A binder to this site on the Blastococcus anti-sigma factor antagonist had a mixed chemical problem to solve: a largely nonpolar surface, with acidic side chains along one edge and arginines along another. Covering such a surface risks stripping water from those charges without giving them partners.

Target sequence: MDRTQTRDSGDTSGVRQFVADDLLGVEVAPSNGGAMVTVSPTGEVDFLTAAVLRSALLSCLQPPCTHVIVDLDEVTFLNCAGLTVLAEARHLAEADGIRLTLRGGQLAVRRPLQLTGLWARLTASPG

Starting 65-residue minibinder: SNGDEEEKEKALSKLLVALAEAEKNPVETLVKEYGLSLKEARKIARGLKPVEEAILEVVVPKIFN

Predicted starting complex, target first:
């Protein structure tokens, strides 16, 4: 099965899906004319699925996007493979002037983010 | 304590990459050498998460203090 679905029309109203088997799905939902994109992973982020999350995040780190929100509420497992992807995405977003924020997430998902300082960096309000 | 914040973030990134790679090698070995299914090997590898977090809890403050 193709792990990446990129046939979206490019319309800012179009929702896209990135799929890693039955283990991880990632919904990419633009809003505000494409200026805001919500990335909503569902399932497990580990060494096997992290590349699909990476692909979804990279797909929206470009104009017209200025703000990416990663909604962790449906993530059921996240380890250092997922942290690596999120740290890389933060770096790339900053390089392009795109704000990347995290929200939600169960305690088990938030704890590794908190231990690394990524949670604080990616949930802080801009000054 | 200033001017090297980028070095500290690089050190964190190297640690995260190393821990993520530490998950991959046992899974590949279990599948390739011992004949486990990928699902079985993933379930076993999930046991590494508390170890990863214990390492982060000890090492991250040493990077950033």
């Amino acid at each position: 099965m193709d792990r990446t679905q990129t046939r979206d029309s490019g319309d800012t109203s179009g929702v896209r899906q990135f799929v890693a088997d039955d283990l991880l799905g990632v919904e990419v939902a633009p809003s505000n004319g494409g200026a805001m994109v919500t990335v909503s992973p569902t399932g497990e982020v580990d060494f096997l699925t992290a590349a699909v999350l990476r692909s979804a995040l990279l797909s929206c780190l470009q104009p017209p996007c200025t703000h990416v929100i990663v909604d962790l509420d449906e993530v059921t497992f996240l380890n250092c493979a997922g942290l690596t992807v999120l740290a890389e995405a933060r770096h790339l977003a900053e390089a392009d002037g795109i704000r990347l924020t995290l929200r939600g997430g169960q305690l088990a998902v938030r704890r590794p983010l908190q231990l690394t300082g990524l949670w604080a960096r990616l949930t802080a309000s801009p000054g | 304590s200033n001017g090297d914040e980028e070095e500290k973030e690089k050190a964190l990134s190297k640690l995260l990459v190393a821990l993520a790679e530490a998950e991959k090698n046992p899974v590949e070995t279990l599948v390739k050498e011992y004949g486990l299914s990928l699902k079985e090997a993933r379930k076993i590898a999930r046991g590494l998460k508390p170890v990863e977090e214990a390492i982060l809890e000890v090492v991250v403050p040493k990077i950033f203090n």

All structures and effects below were predicted by modelling, and none was tested experimentally. Each round was compared with the baseline, the best design up to that point. Residues belong to the binder unless identified as the target's.

## Round 1: E5P, E52K

Predicted affinity after E5P and E52K fell sharply. E52 had hydrogen-bonded to the backbone of target C80; lysine still lay against that residue but lost the bond, plausibly because it cannot act as an acceptor. Position 5 made no lasting contact either way, though proline may have disturbed its helix.

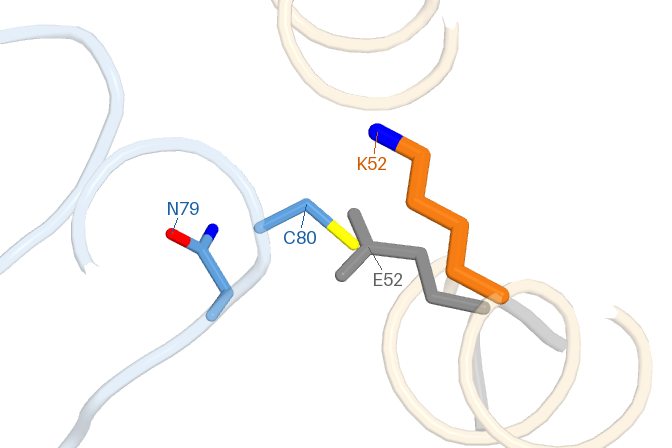
E52K beside target N79 and C80, with the old side chain gray, the new one orange and target residues blue. Throughout, dashed lines are the polar contacts of just the one model drawn; the description keeps to bonds found in a majority of the models.

## Round 2: R46W, V60S

For R46W with V60S, the prediction was much weaker binding. R46 had formed salt bridges with target E44 and D46, which tryptophan cannot do, and V60 had rested on target T116. The variant could not be placed reliably, so its contacts were unknown.

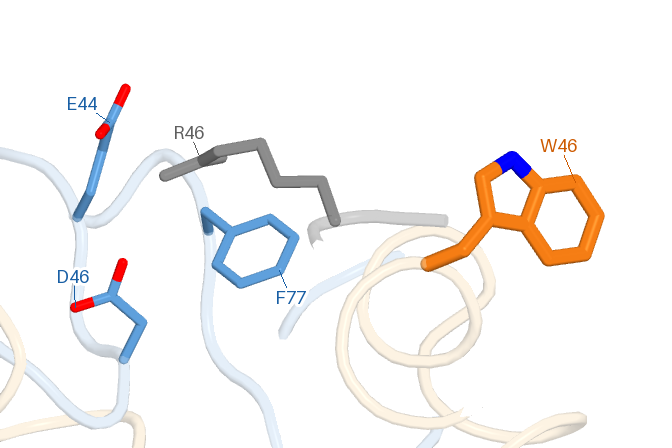
R46W overlaid on the baseline pose, near target E44, D46 and F77.

## Round 3: E9Y, L19F, E53H

The E9Y, L19F, E53H variant bound worse in the model. Y9 replaced salt bridges to target R90 and R121 with packing, while F19 stayed on target C80. H53 touched target P112 and L115 but gave up the bridge to target R111. Lost charge pairing may have contributed, as may the loss of E52's hydrogen bond.

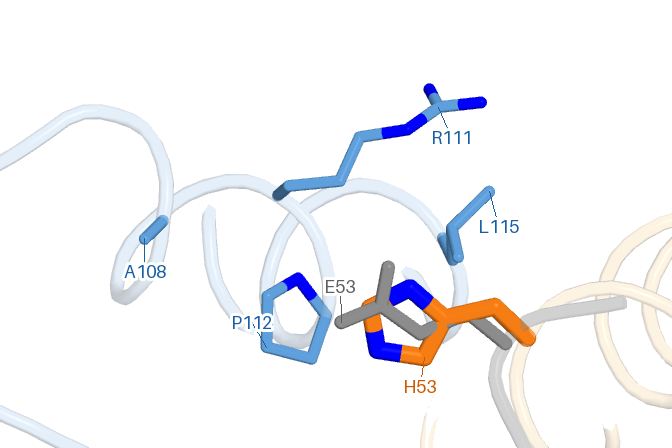
E53H among target A108, R111, P112 and L115.

## Round 4: E23P, R42K, E53A

With E23P, R42K and E53A, binding was expected to deteriorate greatly. No dependable pose emerged. Proline could have distorted helix 1, lysine might not have bridged target E44 and D46 as R42 had, and alanine had no charge to offer target R111.

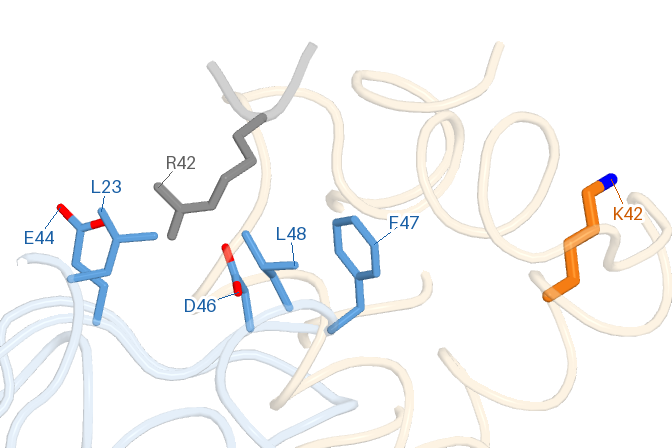
R42K overlaid on the baseline pose, near target L23, E44 and D46.

## Round 5: E9L, S13Y

With E9L and S13Y, the baseline was outperformed in predicted binding. S13 had made no stable contact, whereas tyrosine reached across target T84, A87 and E88, probably covering more of that helix. L9 gave up the bridges to target R90 and R121 and leaned on the latter, while E6 and E5 took over the charge pairing. Both substitutions were carried forward.

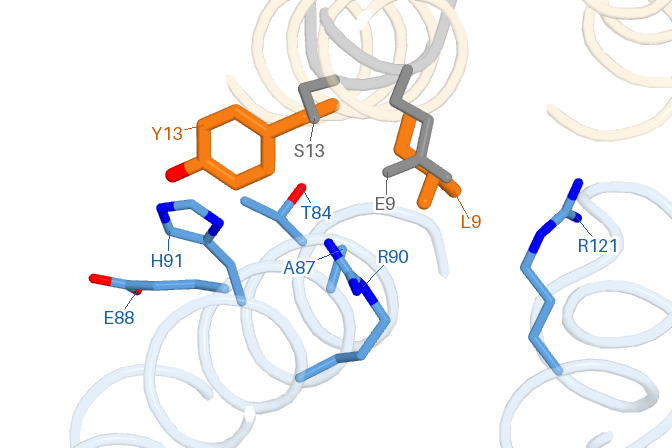
E9L and S13Y with target T84, A87, E88, R90 and R121.

## Round 6: E23T, R46K

Computed affinity after E23T and R46K improved. E23 had touched target F47 and hydrogen-bonded to target N79, but sat near the like charge of target D46. Threonine withdrew from all three, so relief of repulsion may have outweighed the lost contacts. K46 preserved the bridge to target E44 and the packing on target F77. Both joined the baseline.

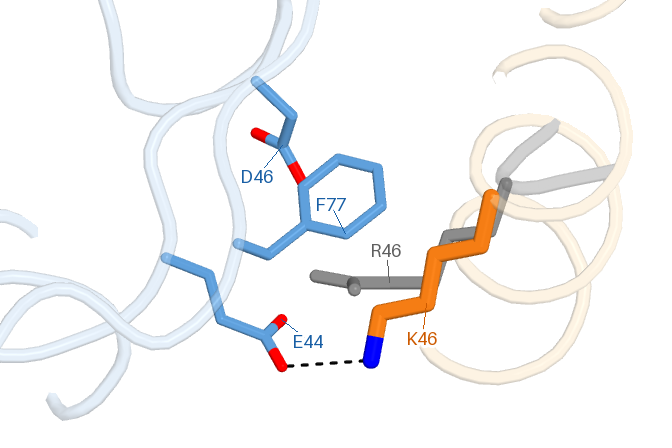
R46K beside target E44, D46 and F77.

## Round 7: E6R, L16Q, E52Y

The prediction for E6R, L16Q and E52Y was a large loss of binding. Without a trustworthy pose, only the old contacts offered clues. E6 had paired with target R90, which arginine would repel; L16 had covered target L83 and T84, a setting less suited to polar glutamine; and E52 had bonded to the backbone of target C80.

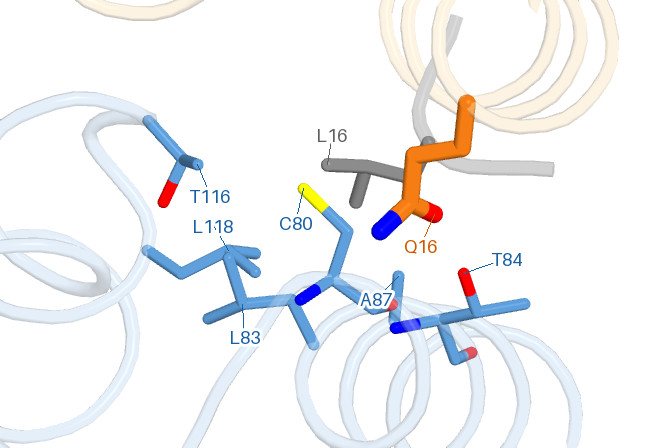
L16Q overlaid on the baseline pose, near target C80, L83 and T84.

## Round 8: E5F, F64L

The E5F, F64L variant was modelled as binding far worse. Both original residues had engaged target R121, E5 through charge and F64 through packing. Losing an acid and an aromatic ring may have left that arginine poorly partnered, but the new arrangement was too uncertain to tell.

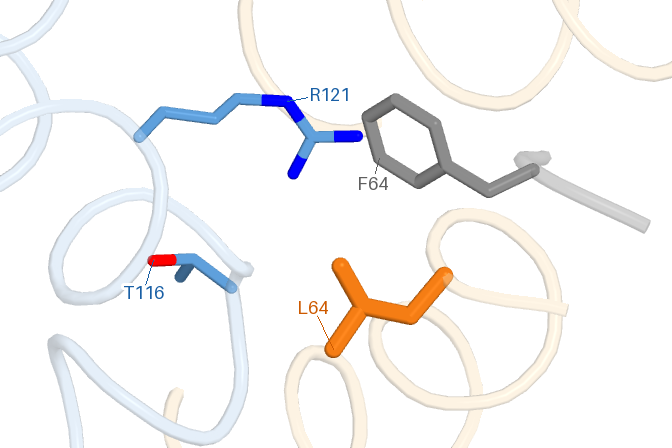
F64L overlaid on the baseline pose, near target T116 and R121.

## Round 9: L9E, Y13F

With L9E and Y13F, predicted binding deteriorated. E9 regained its bridges to target R90 and R121 but approached the negative charge of target E94. F13 covered the same residues as tyrosine, minus the hydroxyl. Either substitution could have been responsible, and restoring those salt bridges was not enough.

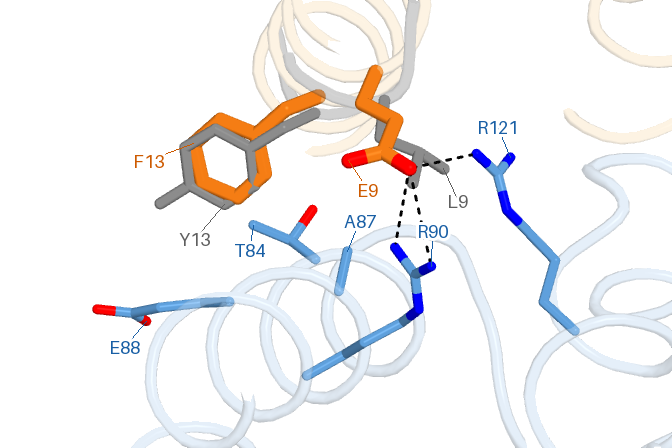
Y13F and L9E with target T84, A87, E88, R90 and R121.

## Round 10: E7R, P26V, K39S

Once E7R, P26V and K39S went in, the variant surpassed the baseline in computed binding. None of these positions held a steady contact before or after, so direct interactions did not explain the gain. Packing shifted elsewhere, with L9 reaching target R121, K49 target L78 and E53 target P112. All three substitutions were kept.

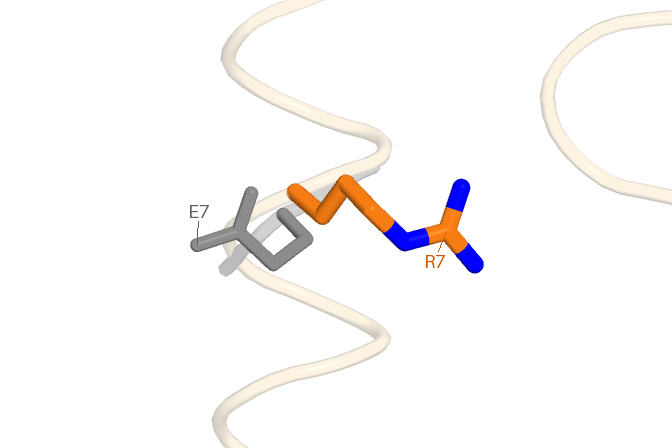
E7R, with no target residue near enough to draw.

## Round 11: V27N, E53L

Modelled affinity after V27N and E53L dropped steeply. V27 had sat against target F47, and E53 had bridged to target R111 while lying along target P112 and L115. The binder shifted and neither replacement held a contact, suggesting that the lost interactions had helped position it.

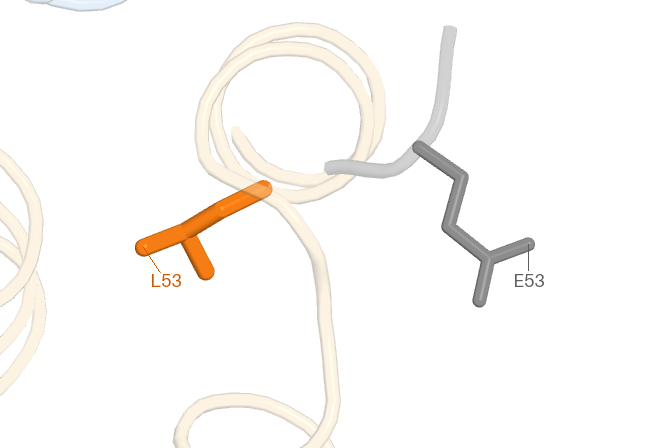
E53L with the old binder laid onto the new pose and no target residue near enough to draw.

## Round 12: L19F, K49R, E53A

For L19F, K49R and E53A, the computed verdict was much weaker binding. F19 remained on target C80. R49 kept the hydrogen bond to the backbone of target L78 but lost the one to target A108, perhaps because its broader tip fitted less well. A53 lost the bridge to target R111 and only grazed target L115.

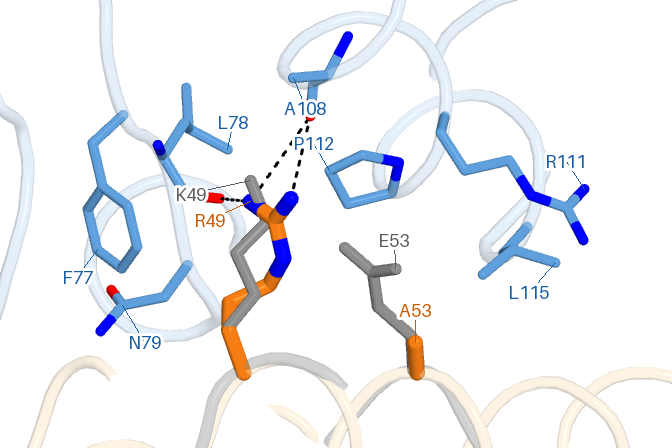
K49R and E53A with target F77, L78, A108, R111 and L115.

## Round 13: E52Q, E53D

The E52Q, E53D variant bound worse in the prediction. Q52 stayed against target C80 without the backbone hydrogen bond, and D53 touched target L115 without bridging to target R111. These conservative swaps suggested that charge mattered at 52 and reach at 53, though their effects were not separated.

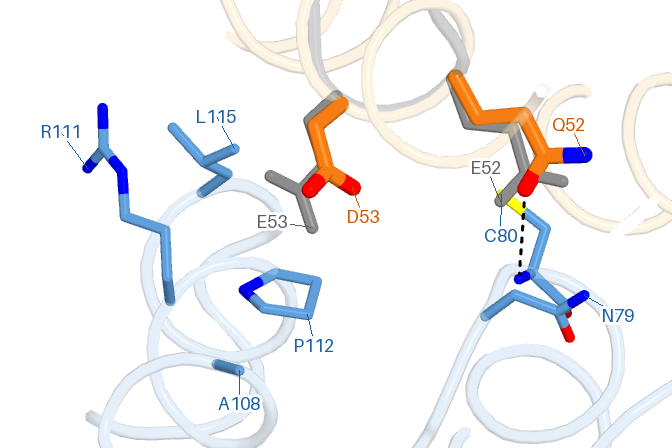
E53D and E52Q with target N79, C80, R111 and L115.

## Round 14: K46H, F64D

With K46H and F64D, binding was expected to weaken. H46 stayed on target F77 but exchanged the salt bridge to target E44 for a hydrogen bond to target D46, likely a poorer deal from a mostly neutral side chain. D64 lost the ring's contact with target R121 despite its complementary charge.

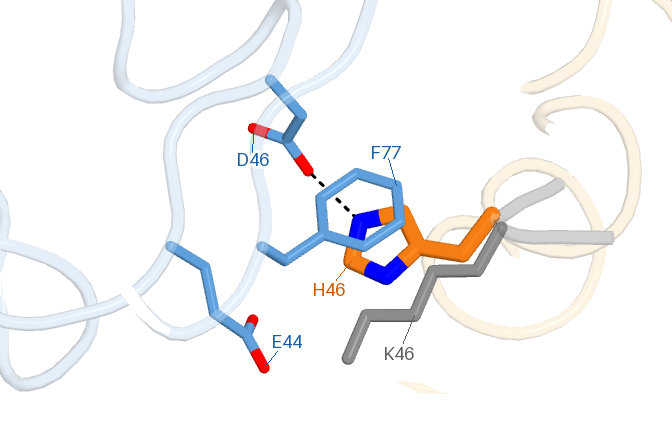
K46H beside target E44, D46 and F77.

## Round 15: V17N, K46I

Against V17N with K46I, the baseline remained the better predicted binder. Position 17 merely brushed target T84 in either form. I46 retained packing on target F77 but could not pair with target E44, again pointing to a role for positive charge.

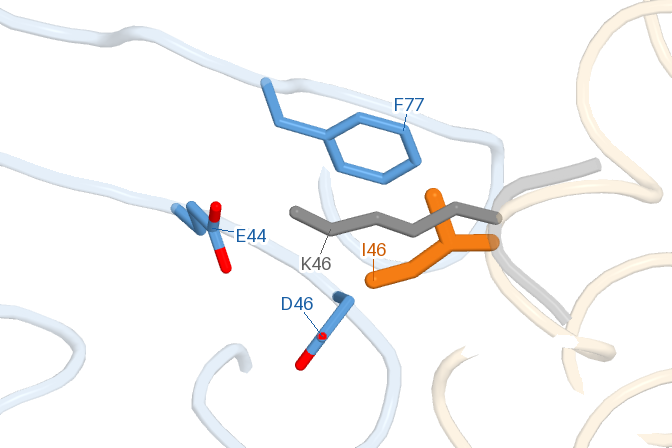
K46I beside target E44, D46 and F77.

## Round 16: A20W, K46N

Predicted affinity after A20W and K46N was greatly reduced, and the binder's placement was unresolved. A20 had nestled against target C80 and A81, where tryptophan probably lacked room, while asparagine removed the charge that had faced target E44.

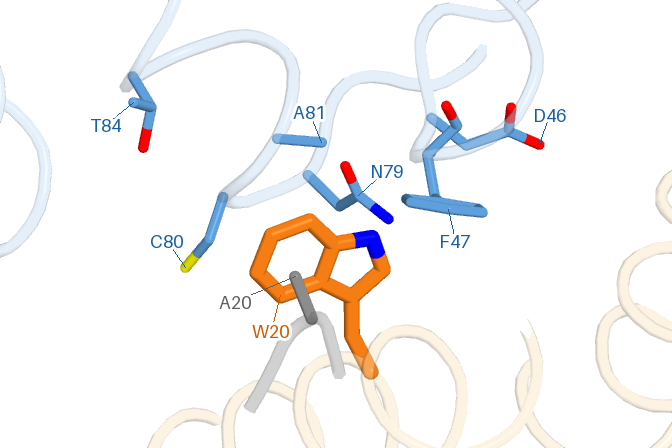
A20W near target F47, N79, C80 and A81.

## Round 17: R42K, E52R, E57R

The model's call on R42K, E52R and E57R was far weaker binding, with no credible pose. R42 had bridged target E44 and D46, E52 had bonded to the backbone of target C80, and E57 had paired with target R111. The charge reversals were plausible culprits, but R42K could not be excluded.

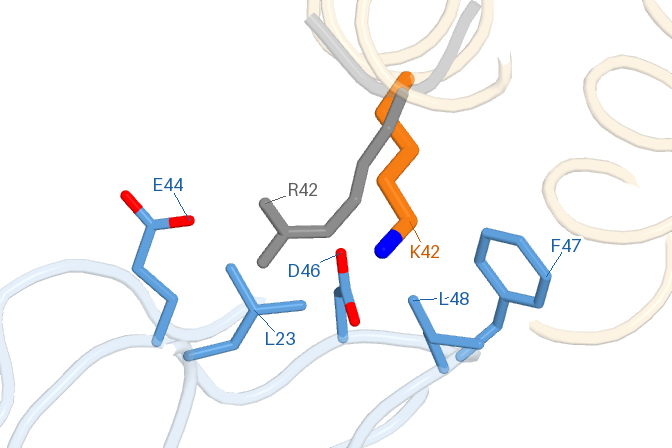
R42K overlaid on the baseline pose, near target L23, E44, D46 and L48.

## The resulting design

The best design came from round 10 and carried E7R, E9L, S13Y, E23T, P26V, K39S and R46K. It was predicted to bind far better than the start, with a confidently modelled interface.

Final sequence: SNGDEERKLKALYKLLVALAEATKNVVETLVKEYGLSLSEARKIAKGLKPVEEAILEVVVPKIFN

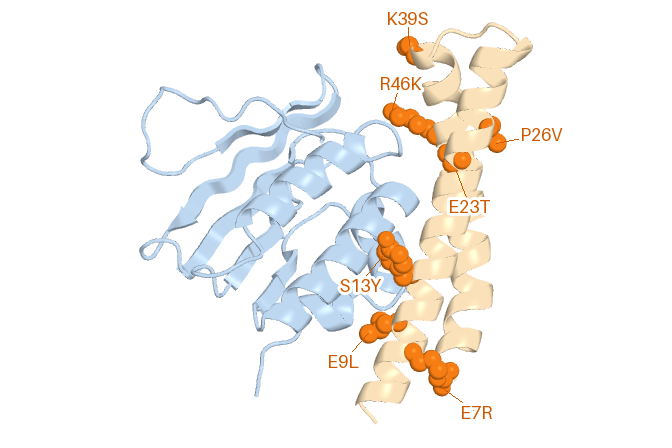
The final complex, with the target pale blue, the binder pale orange and side chains that differ from the start as orange spheres.

Because substitutions always came in groups, preferences at single positions were inferences. On helix 1, the predictions favored L9 with Y13 along the target helix bearing T84 and R90, nonpolar L16 on target L83, small A20 by target C80 and A81, and nonpolar V27 on target F47. Acidic E5 and E6 met target R121 and R90.

On helix 2, they favored positive charges at 42 and 46 facing target E44 and D46, lysine at 49 for the backbones of target L78 and A108, and glutamate at 52 for that of target C80. Glutamates at 53 and 57 suited target R111, and aromatic F64 suited target R121. The predictions argued against an acid near target D46, bulk at 20, a neutral residue at 46, and shortening, neutralizing or reversing the interface glutamates of helix 2.